Replacements in a minibinder against an ASCH domain protein

The target, an ASCH domain-containing protein from Alphaproteobacteria: MKHLIEVYPFAYHKILGGQRKIDLRLYLKRFHNIRVGDTIEYVNAETKSCLLREVKGIALFQDFKTLIDMLPPEMIGYHDREEIRLRVERQYSKEEQQKYGVCALFIAEPETAKVVKMNFLERSA

The starting binder, 93 residues long: EEEEESDEEEEERAKKILKRLEKLLDEAKELIDILEKASKDDEIYQAFAEFLKKIQKKLQEEIEKFKETGEIENLEEALSLVKGMKIKFAVEN

A model of the two together, with the target as the first chain:
Amino acid sequence: MKHLIEVYPFAYHKILGGQRKIDLRLYLKRFHNIRVGDTIEYVNAETKSCLLREVKGIALFQDFKTLIDMLPPEMIGYHDREEIRLRVERQYSKEEQQKYGVCALFIAEPETAKVVKMNFLERSA
Amino acid sequence: EEEEESDEEEEERAKKILKRLEKLLDEAKELIDILEKASKDDEIYQAFAEFLKKIQKKLQEEIEKFKETGEIENLEEALSLVKGMKIKFAVEN
């Protein structure tokens, strides 16, 4: 199954460049259908360029604290856990985390569909 | 007055929590073994295994504190750490 997630250009480029292999986000209702083995189409909110990633694993928690404390920051795309905490706290309130819960999507390039989507990426350059 | 819990009731509750935590530790050990065998230089599986190891270490630390102090709050802290946690992954043969 394929799921569409629209992301800011900063996040898009971290995923595209391979710096972000663990995607932290609120566990919104529309994500409850994501399963291991599914495909995520990440769409750049400004350029509408897209890329595909395969879901290799999912971790669900009450809030981001445990995820940030326990996951390697370099796979999220940062050198420093404190930078992750600051960005997450600015983007997601504690109230939103309590309401929805949070997730970490462990993502990797899909073997076949990756080739198809790379042609689109050349156009956005 | 506030709700009272006898020493015997607290001891029984602590035994239930401890049994649950020990089961979680056993499950974590099994998942870690599976992930490490399946990693094949796969950094995603390695990250999953390291994540579970950190959780396992924290749970063991709280259980050890409980064994030293008798304070049920340590067991409750350990449960709070993993409250609502769900871990999903698939391994390839």

At the site, the binder's second helix lies across a largely hydrophobic patch that includes target F61, M70, L71, M75 and F106, with target K21 at its edge. The binder's C-terminal strand pairs with the target strand carrying I58 and L60. All structures and outcomes here are computed, not measured. Below, target residues are called out as such, and the rest belong to the binder.

Candidate 1 carries L31F, K54N and K88F. Swapped into the starting design, they boost predicted binding. F31 gives the first helix a foothold on target V116 and M118. N54 hydrogen-bonds to the backbone of target M70, replacing a lysine that sat near target R81. F88 keeps its backbone bond to target I58, removes a positive charge near target R35, and packs on target K117 and N119. Less repulsion and more packing plausibly both help. This becomes the incumbent.

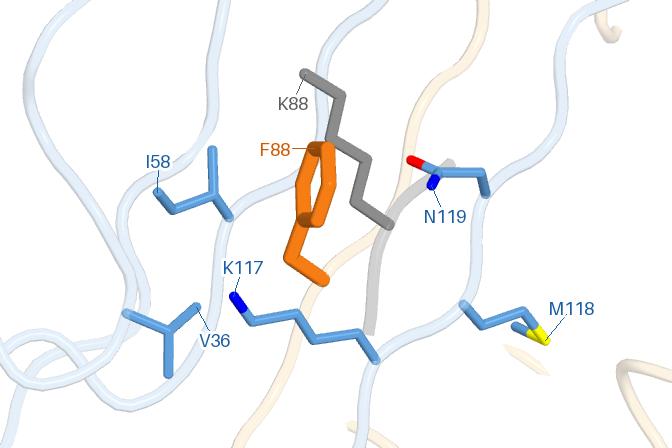
K88F with target I58, K117 and N119; in the close-ups, old side chains are gray, new ones orange and target residues blue. These views use one predicted model apiece and draw its polar contacts as dashes; some don't hold up in repeat predictions, and the text doesn't count them.

Candidate 2 carries I34A, M85T and A90E. Per the model, they probably lower affinity. In the loop before the strand, the shorter T85 keeps target F61 but loses target F120. E90 gives up a backbone bond to target K56, and the pose shifts. Position 34 has no steady contact either way. The incumbent stays.

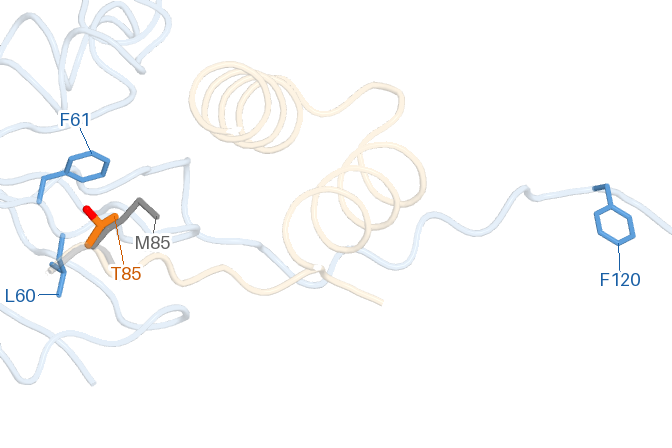
M85T with target L60, F61 and F120.

Candidate 3, with K58V, F88L and F89W, is predicted to perform far worse than the incumbent. V58 still touches target M70, but L88 loses the packing on target K117 and N119. W89 leaves target V116 and M118 for target K56, G57 and F106, dropping a backbone bond, which suggests weaker strand pairing.

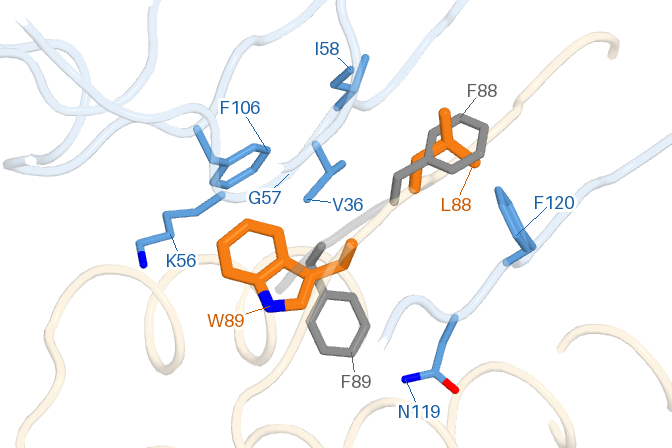
F89W and F88L with target K56, G57, I58, F106 and N119.

Candidate 4 carries E27Q, K83Q and I87Y, which likely favor complex formation in the model. Q27 and Y87 both pack on target R123, whose long, flat-ended side chain suits an aromatic neighbor, while Q83 keeps the contact with target Q62. The pose shifts and the strand changes register: the backbone bond at 87 moves from target M118 to R123, and that at 89 from target V116 to L121. The new pairing may explain the gain, though no single replacement can be credited. This becomes the incumbent.

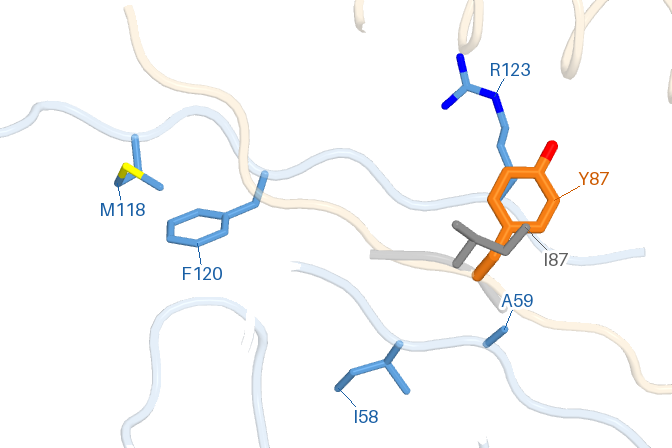
I87Y with target M118, F120 and R123.

Candidate 5 carries Q27E, F48H and F51L, and predicted affinity drops sharply. E27 loses target R123. H48 keeps its neighbors, target G57 and F106, but is more polar. L51 retains target F61, M70 and L71 while losing target A59 and F106, so it may underfill the patch. The pose shifts, and the incumbent stays.

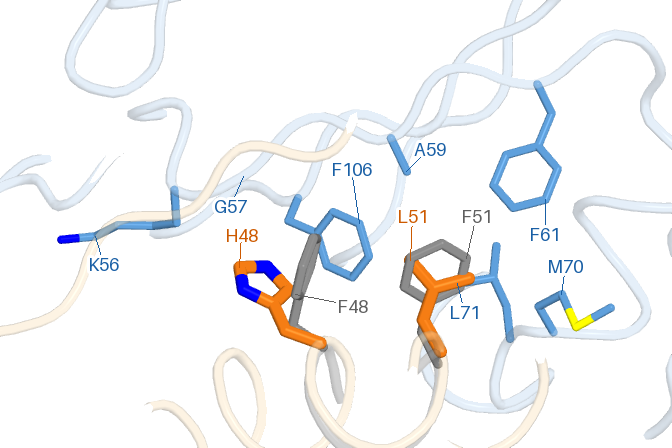
F51L and F48H with target G57, A59, F61, M70, L71 and F106.

Candidate 6 puts A47V, F89W and A90E into the incumbent, greatly impairing predicted binding. V47, in the second helix, adds a contact with target I22. However, W89 and E90 only graze the target in a shifted pose, losing their backbone bonds to target L121 and K56. Disrupted pairing is the likely cost.

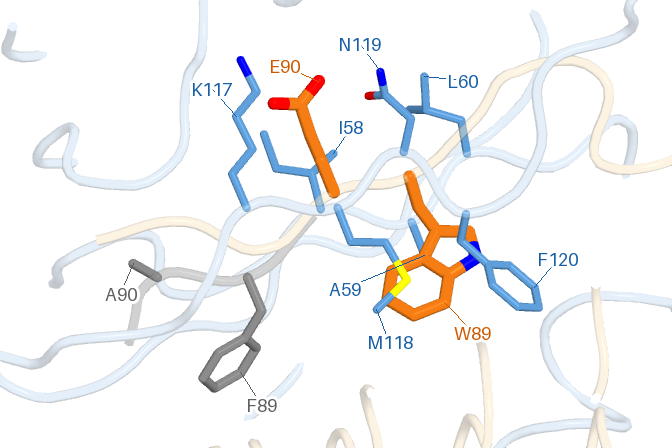
F89W and A90E with target I58, M118, N119 and F120, the old binder laid onto the new pose.

Candidate 7 carries L81F, A90E and N93V, which probably lower affinity, per the model. F81, in the third helix, gains packing on target F61, T66 and M70. E90 keeps its backbone bond but loses target F120. V93 lets go of target K117 and of target N119, to which the asparagine hydrogen-bonded. The losses along the strand seem to outweigh the new packing.

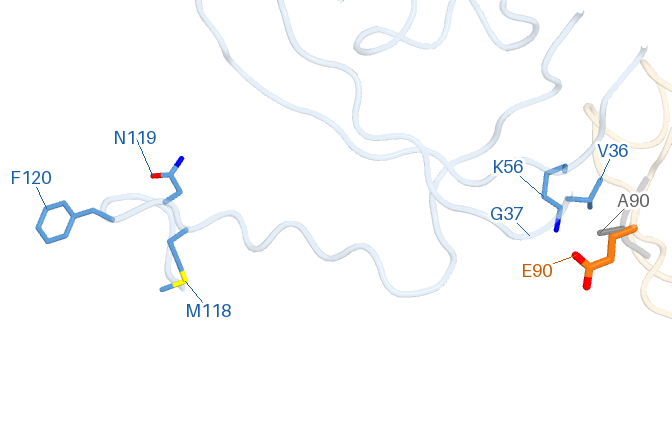
A90E with target V36, K56 and F120.

Candidate 8, with F31L, M85L and A90Q, performs far worse than the incumbent in the prediction. L31 loses target L121, E122 and R123. L85 keeps target F61 but loses both packing and a backbone bond with target A125. Q90 gains a hydrogen bond to the backbone of target G37 but, like glutamate, loses target F120, hinting that a small side chain fits better.

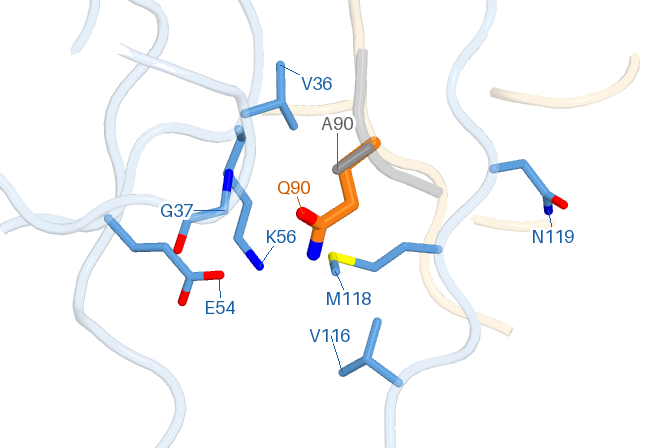
A90Q with target V36, G37 and K56.

Candidate 9 carries I34V, K86E and Y87H, which are expected to strongly disfavor complex formation. The shorter V34 loses target L121. E86 still packs on target L60 but loses its backbone bond there, and H87 no longer pairs with target R123. With the pose shifted, the strand seems loosened on both edges.

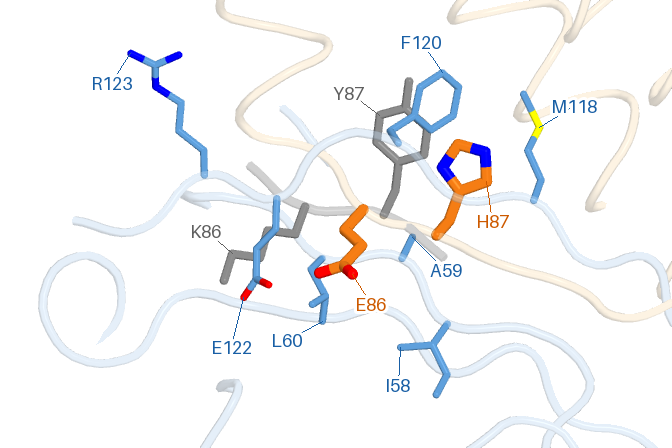
K86E and Y87H with target I58, L60 and R123.

Candidate 10 carries F31Y, E50D and M85R, and predicted affinity goes down steeply. Y31 has no steady contact in the shifted pose. D50 moves a negative charge away from target E74 but loses packing on target P72. R85 keeps target F61 and, like leucine, loses target A125, which may unfasten the start of the strand.

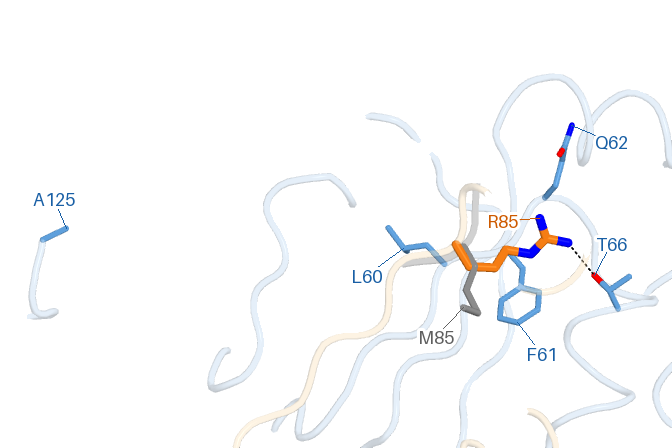
M85R with target F61 and A125.

Candidate 11 swaps in E30R, Y87F and F89L, severely impairing modelled binding. R30 breaks the first helix's salt bridge to target R123, as expected for like charges. F87 leaves that arginine for target A59, and L89 loses the backbone bond to target L121. The damage could come from any of these.

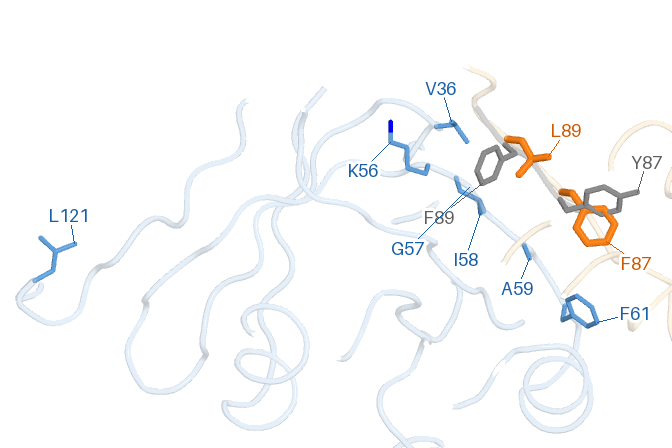
Y87F and F89L with target K56, G57, A59 and L121.

Candidate 12 carries L24I, F31Q and K58E. Per the model, they probably leave affinity about the same. I24 trades target A125 for R123, and E58 packs on target M70 as the lysine did. Q31 loses all steady contact, so F31 appears dispensable here, unless the other replacements compensate. The incumbent stays.

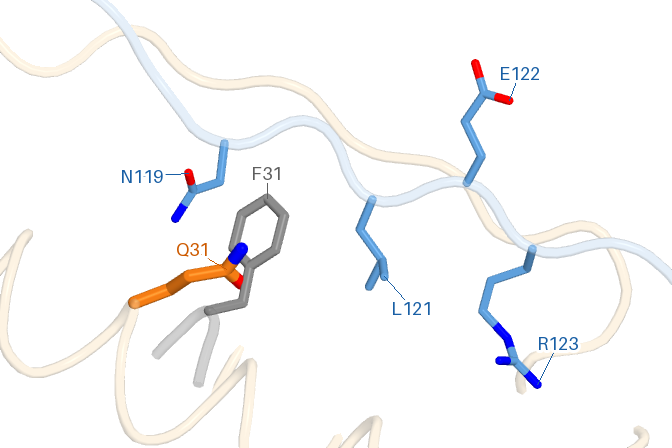
F31Q with target L121, E122 and R123.

Candidate 13, with E43S, F89V and N93Q, is computed to perform worse than the incumbent. S43 turns the salt bridge with target K21 into a hydrogen bond. V89 only brushes target K56 and G57 and loses its bond to target L121, while Q93 loses target K117 and N119. Each plausibly weakens an anchor.

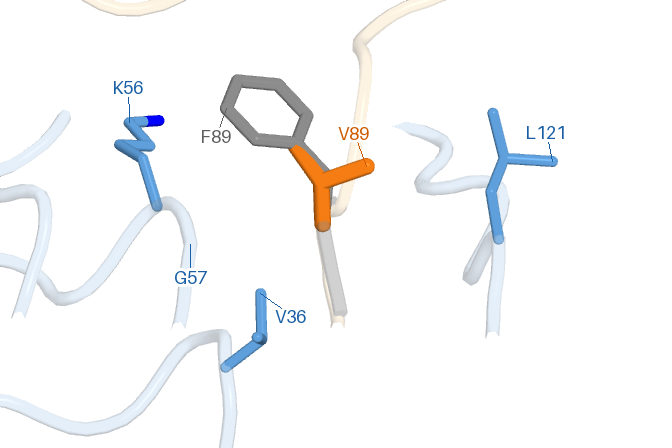
F89V with target K56, G57 and L121.

Candidate 14 carries L24Y, N54W and K86E, which likely disfavor complex formation heavily in the model. The old residues touched target A125, M70 and L60, respectively. Tryptophan may be too bulky against target M70, but the prediction settles on no reliable arrangement, so contacts cannot locate the cause.

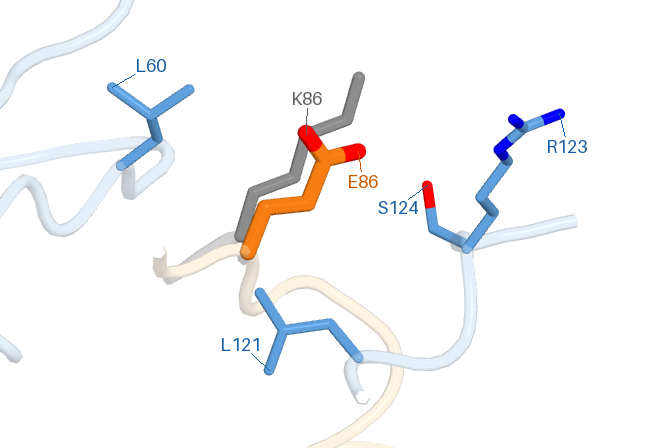
K86E with target L60 and S124.

Candidate 15 carries A47M, F51N and G84A, and predicted affinity falls sharply. Again the binder cannot be placed reliably. N51 puts a polar amide where a ring met the hydrophobic patch, and M47 may crowd target M75 and F106; both explanations are inferences. The loop residue G84 had little contact to lose.

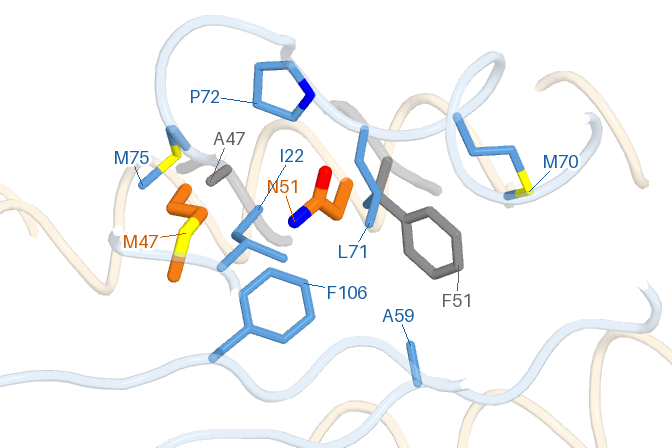
F51N and A47M with target M70, L71, M75 and F106.

Candidate 16 swaps in L24I, I44P and A90K, greatly impairing predicted binding. I24 makes no steady contact, though it was tolerated in candidate 12. P44 keeps target K56 but loses target K21 and F106, and proline may distort the helix. K90 loses target F120 and the backbone bond to target K56.

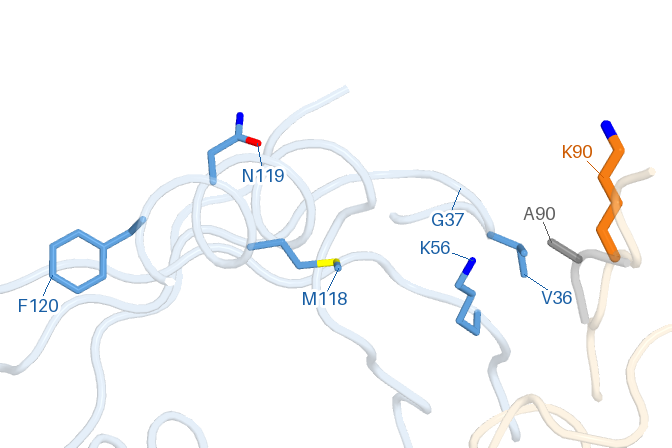
A90K with target V36, K56 and F120.

Candidate 17 carries I44T, L81F and V91I, which probably lower affinity a great deal, per the model. T44 gains a hydrogen bond to the backbone of target I107 but loses target K21. F81 again packs on target F61, T66 and M70. The pose shifts, and I91 pairs with target V115 and K117 instead of N119, suggesting that the strand has slipped out of register.

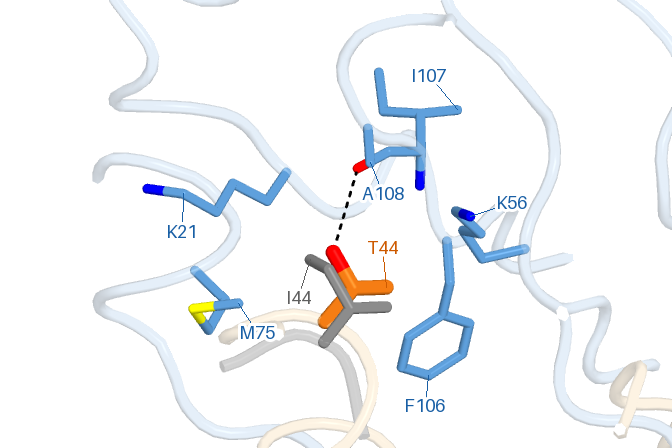
I44T with target K21, K56, F106 and I107.

The best design is candidate 4, which carries L31F, K54N, K88F, E27Q, K83Q and I87Y. It is predicted to bind far better than the start, with a confidently modelled interface.

Its sequence: EEEEESDEEEEERAKKILKRLEKLLDQAKEFIDILEKASKDDEIYQAFAEFLKNIQKKLQEEIEKFKETGEIENLEEALSLVQGMKYFFAVEN

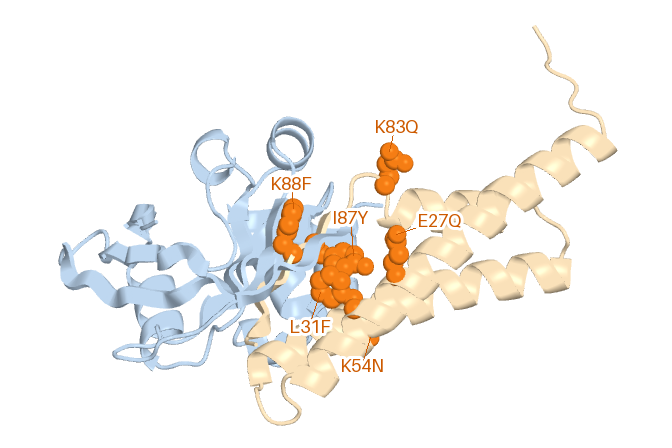
The final complex, with the target pale blue, the binder pale orange and side chains that differ from the start as orange spheres.

The predictions favor a binder that covers the target's hydrophobic patch with a helix and pairs a strand along both edges. Since replacements came in threes, preferences at single positions are inferred. On the helix, they favor hydrophobic I44, small A47 and aromatic F48 and F51, flanked by E43 to pair with target K21 and N54 to bond with the backbone of target M70. On the strand, K86, F88 and A90 pair with target L60, I58 and K56, while M85, Y87, F89, V91 and N93 follow target A125 back to K117. Aromatic side chains suit 87 to 89, and Q27 and E30 join Y87 around target R123. Positions 24, 31 and 58 appear more tolerant.

The predictions argue against long side chains at 90, smaller or larger ones at 89, smaller or polar ones at 51, proline at 44, glutamate at 86 and positive charges near target R35, R81 or R123. Added contacts elsewhere do not appear to make up for lost strand pairing.